Student: The target is a DUF2147 domain-containing protein from Sphingomonas: MVKSIRTFGLIAMAALLAGAAPPQQGIEGVYQNAHRTIRLRLAPCGDALCATVVWATDKARADARKGSGRELIGSQLLTDLRPTGPGKWRGKAYVPDLDRRATATVVRTRVDELRVSGCVLGGLICQSRHWGRID

The starting binder is a nanobody, numbered sequentially along its chain: QVQLVESGGGLVQAGGSLRLSCAASGIGHFFFLWAWYRQDPGKQRALVARIHIIRPPEYDDSVKGRFTISRDNAKNTVHLQMNSLKPEDTAVYYCNARSPMSHDDYWGQGTQVTVSS

How does it sit on the target?

Tutor: The structures and binding outcomes here are all computed predictions, not measurements. The binder's CDR3 lies across target N33, H35, K59, D63, D97 and R129. From CDR1 and CDR2, F30, F32, I53 and I54 cover a hydrophobic patch formed by target L98, L121 and I125. Binder R50 and E58 form salt bridges with target D63 and K66, respectively.

Student: What's the likely effect of H29Y in CDR1 with R98H in CDR3?

Tutor: Likely a large loss in binding. Binder H29 hydrogen-bonds to target R129, while R98 pairs with the target's acidic D63 and D97. The mutant cannot be placed reliably. Histidine, being mostly neutral, may forfeit those salt bridges, but either mutation could be responsible. The starting design remains the parent.

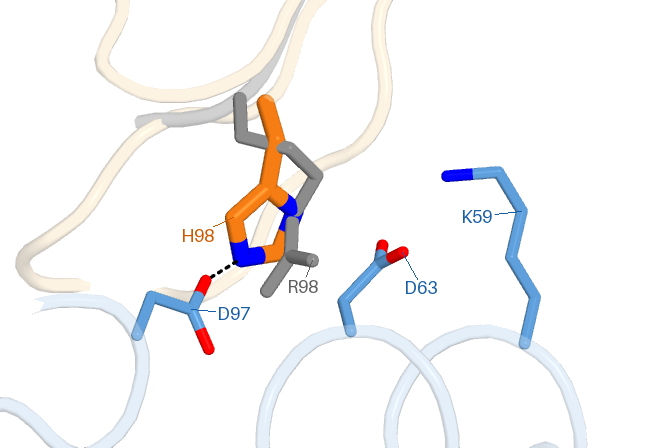
R98H near target K59, D63 and D97, with the old side chain gray, the new one orange and target residues blue. Each close-up shows one of several predicted models, with close polar atoms joined by dashes; the text follows the consensus of the predictions, so the two can differ.

Student: Does R50L in CDR2 with R98L render the binder less effective?

Tutor: Yes, far less effective, by prediction. Both arginines form salt bridges with target D63 in the parent, and leucine has no charge to offer. That may explain the loss, though the mutant has no dependable pose to inspect. Neither mutation is kept.

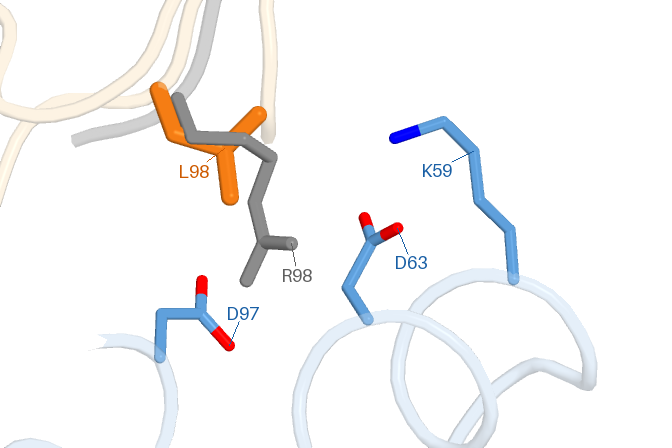
R98L, with the mutant laid onto the parent's pose, near target K59, D63 and D97.

Student: Is S102E in CDR3 tolerated without loss of affinity?

Tutor: Yes, and predicted affinity even improves. Serine rests against target R129, with a backbone hydrogen bond to N33. Glutamate forms a salt bridge with R129, lies against target H35 and bonds through its backbone to T37. Charge pairing plausibly helps, although the whole pose shifts: binder S99 replaces H29 as a hydrogen-bond partner of R129, and binder R50 loses its salt bridge. This mutant becomes the parent.

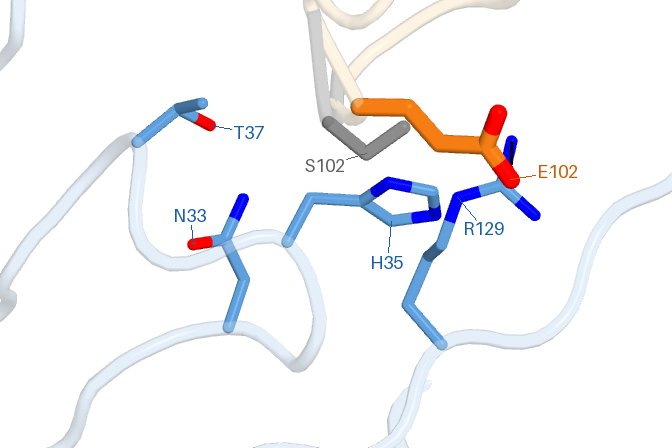
S102E, with the old binder laid onto the new pose, near target N33, H35, T37 and R129.

Student: Is complex formation favoured or disfavoured by H103Y, next along CDR3?

Tutor: Favoured, in the model. In the shifted pose, histidine contacts target T37, I38 and A60 and hydrogen-bonds to D63 and D97. Tyrosine gives up those bonds but packs against all these residues and reaches target A64. Filling this space with a larger ring seems to outweigh the lost bonds. H103Y is carried forward.

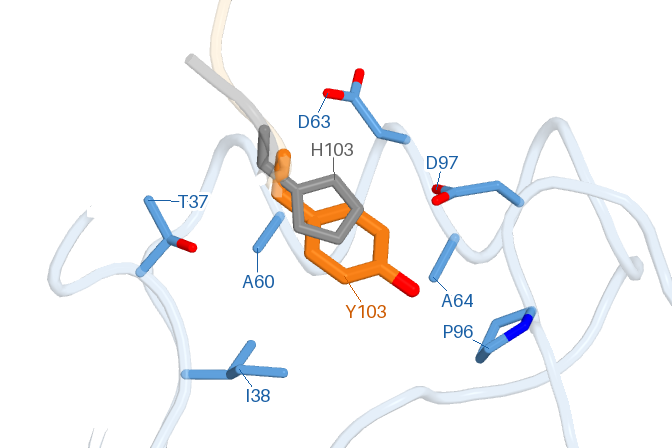
H103Y among target T37, I38, A60, D63, A64, P96 and D97.

Student: Would a mutant with R98I and D104Q, both in CDR3, bind less well than the parent?

Tutor: Yes, it is expected to bind less well. Glutamine preserves the aspartate's hydrogen bond and packing with target H35, whereas isoleucine loses the salt bridge to target D63 and finds no lasting partner. That points toward R98I without isolating it. The parent stays.

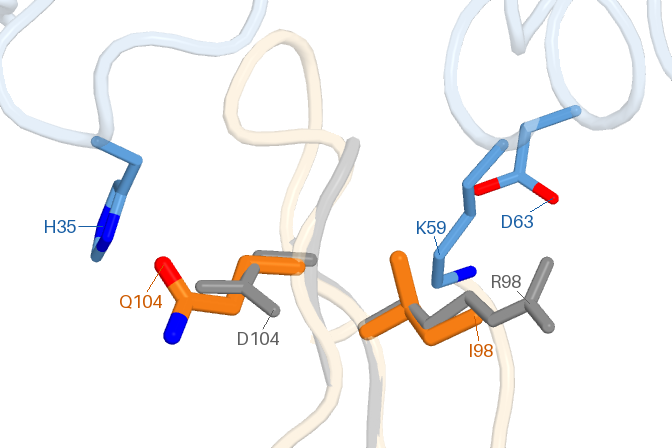
D104Q and R98I with target H35, K59 and D63.

Student: What's the likely effect of R55Y in CDR2 with M101L in CDR3?

Tutor: Likely no real change. Binder R55 only grazes target K66 and G67, so little is lost when tyrosine fails to engage. Leucine loses methionine's contact with target P96 but keeps the one with V95, along with backbone hydrogen bonds to N33 and D97. Those bonds may make the swap easier to absorb. Neither mutation is adopted.

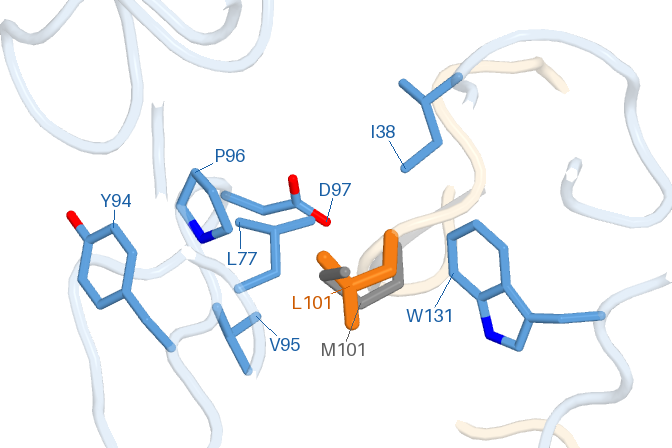
M101L among target I38, L77, Y94, V95, P96, D97 and W131.

Student: Does F32Y in CDR1 render the binder less effective?

Tutor: No, it is predicted to be about equally effective. Either ring lies against target D97 and L98, and the added hydroxyl gains no hydrogen bond to the target. The parent keeps phenylalanine.

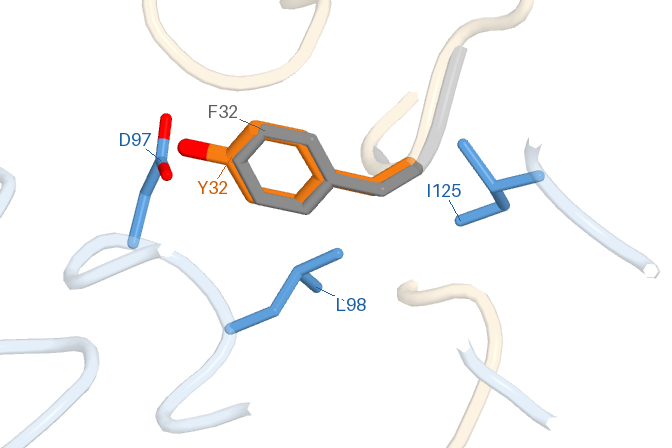
F32Y beside target D97, L98 and I125.

Student: Is E102K in CDR3 tolerated without loss of affinity?

Tutor: No, predicted affinity falls sharply. Glutamate hydrogen-bonds to target H35 and pairs with R129. The mutant has no trustworthy pose, but lysine would bring a positive charge beside that arginine, so repulsion is a reasonable inference. Glutamate stays.

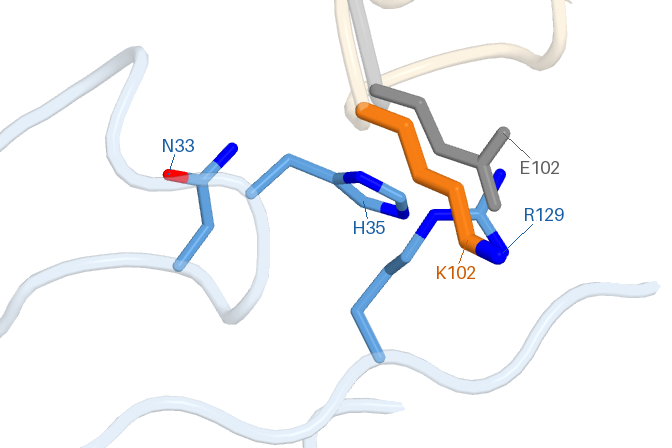
E102K with target N33, H35 and R129.

Student: Is complex formation favoured or disfavoured by P100H in CDR3?

Tutor: Strongly disfavoured, by prediction. Proline sits against target Q127, and its backbone hydrogen-bonds to R129. Histidine might crowd the site or loosen a loop that proline's ring restrains, but the mutant's placement is too uncertain to tell. Proline is retained.

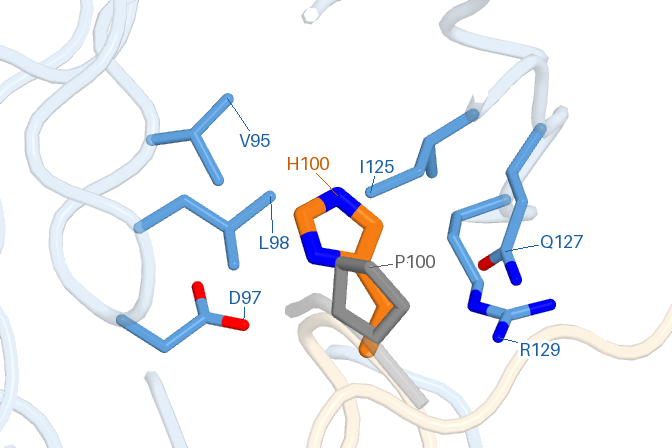
P100H among target V95, D97, L98, I125, Q127 and R129.

Student: Would the CDR1 mutant G28Q bind less well than the parent?

Tutor: Yes, less well in the model. Glycine only brushes target Q127, and glutamine makes no stable contact, so local contacts don't explain it. The pose shifts, however: binder R50 and E58 regain their salt bridges, but F30 loses its backbone bond to target Q127, and I53 leaves target L121 and L124. The cost may therefore be indirect. G28Q is dropped.

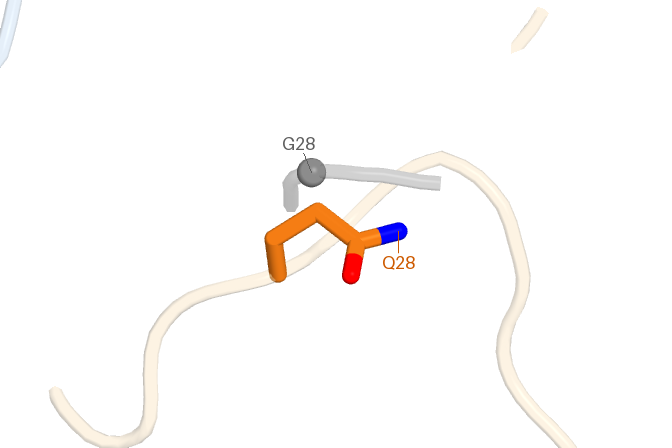
G28Q, with the old binder laid onto the new pose and no target residue close enough to draw.

Student: What's the likely effect of R98K with D104V in CDR3?

Tutor: Likely a gain in binding. Lysine keeps the salt bridge to target D63 and, like arginine, sits near the positive target K59. Valine still rests on target H35, without aspartate's hydrogen bond. No new contact explains the gain, and neither mutation can be credited alone. Both enter the parent.

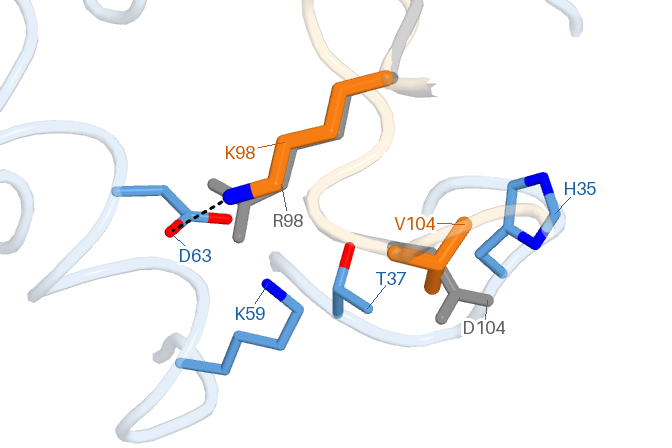
R98K and D104V with target H35, T37, K59 and D63.

Student: Do K98H and E102H together render the binder less effective?

Tutor: Yes, the prediction is less effective. Both CDR3 positions lose a salt bridge: H98 scarcely reaches target D63, while H102 holds target R129 through a hydrogen bond and packing. Binder Y103 also slips off target A64. This fits a preference for complementary charges, though each mutation's share is unknown. The parent is unchanged.

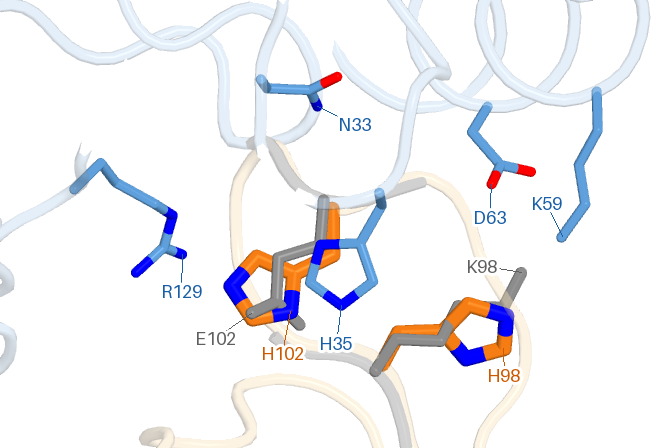
E102H and K98H with target N33, H35, K59, D63 and R129.

Student: Is I53V in CDR2 tolerated without loss of affinity?

Tutor: Yes, with predicted affinity essentially unchanged. Isoleucine touches target L121 and L124, while the shorter valine reaches only L121, suggesting that the L124 contact is dispensable. The parent keeps isoleucine.

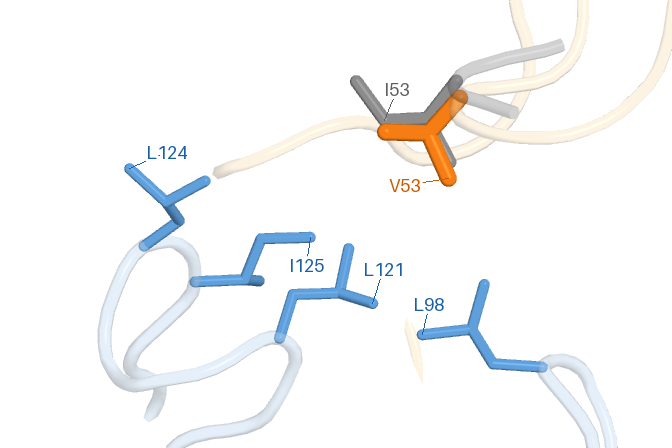
I53V near target L98, L121, L124 and I125.

Student: Is complex formation favoured or disfavoured by H29S in CDR1?

Tutor: Neither; modelled binding is about the same. In this parent, histidine merely skims target Q127 and R129, and serine still skims Q127. There seems to be little to lose here, and the mutation is not kept.

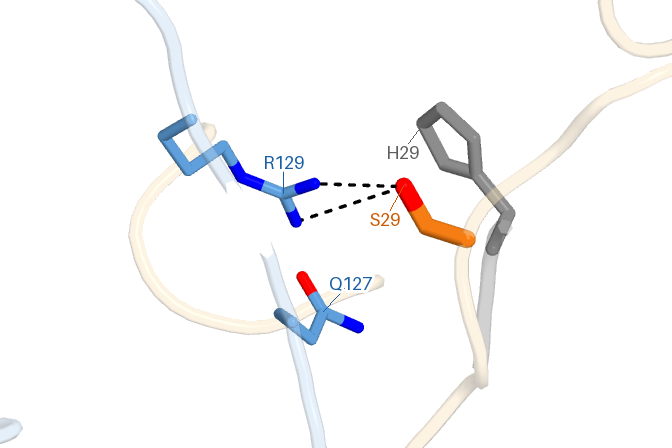
H29S near target Q127 and R129.

Student: Would a mutant with R55H in CDR2 and Y103S in CDR3 bind less well than the parent?

Tutor: Yes, far less well, by prediction. Serine keeps contact with target T37 and A60 and hydrogen-bonds to D63, but loses tyrosine's packing against I38, A64, L72 and D97. R55H removes only a glancing contact with target G67. Since the earlier mutant carrying R55Y is tolerated, the missing ring is the likelier cause. Both mutations are discarded.

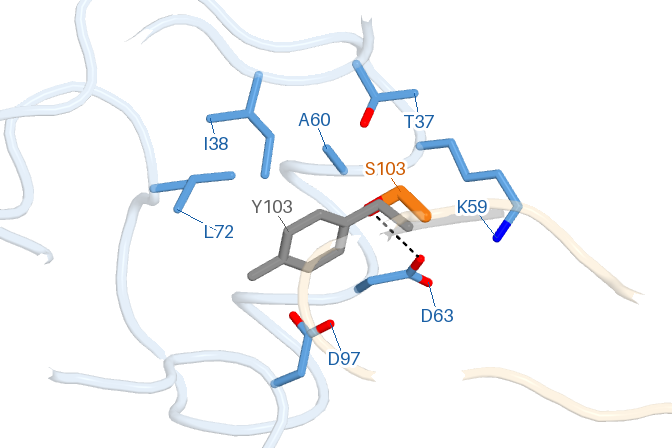
Y103S among target T37, I38, K59, A60, D63, L72 and D97.

Student: What's the likely effect of G28P in CDR1?

Tutor: Likely no real change. Glycine hardly meets target Q127 and R129, and proline makes no persistent contact. Tolerance of rigid proline argues against blaming the G28Q result simply on lost flexibility. Glycine remains.

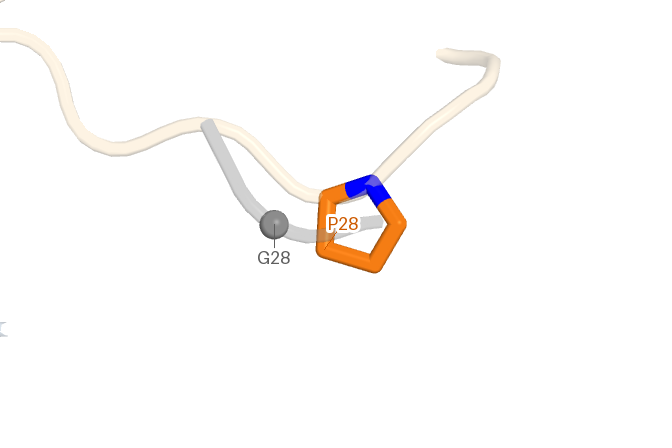
G28P, with no target residue close enough to draw.

Student: Which design comes out best?

Tutor: The one carrying R98K, S102E, H103Y and D104V. It has a confidently modelled interface and is predicted to bind far better than the start. Its sequence is: QVQLVESGGGLVQAGGSLRLSCAASGIGHFFFLWAWYRQDPGKQRALVARIHIIRPPEYDDSVKGRFTISRDNAKNTVHLQMNSLKPEDTAVYYCNAKSPMEYVDYWGQGTQVTVSS

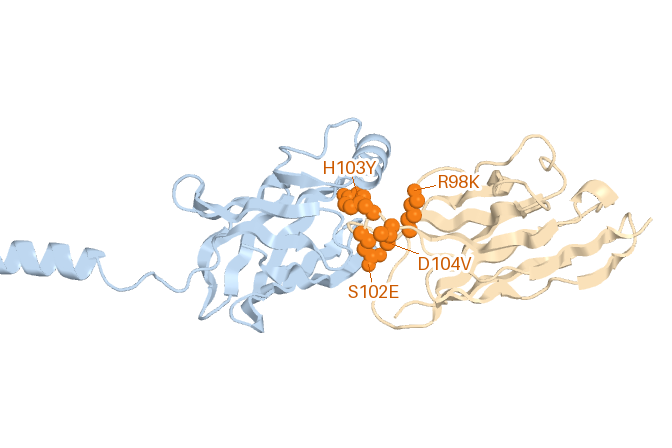
The whole final complex, with the target pale blue, the binder pale orange and the side chains that differ from the start as orange spheres.

Student: What does this target want from a binder?

Tutor: The predictions favour a CDR3 with a negative side chain at 102 for target R129, a large aromatic at 103 between target I38 and the helix bearing A60 and A64, and probably a positive side chain at 98 for target D63. Proline suits 100, and valine at 104 works against target H35, at least alongside K98. Binder D105 pairs with target K59, while F30, F32, I53 and I54 cover the hydrophobic patch, though D105, F30 and I54 are untested.

Conservative swaps at binder positions 32, 53 and 101 appear neutral, as do H29S and R55Y at the edge. The predictions advise against reversing the charge at 102, removing it at 98, shrinking 103, or placing histidine at 100 or glutamine at 28.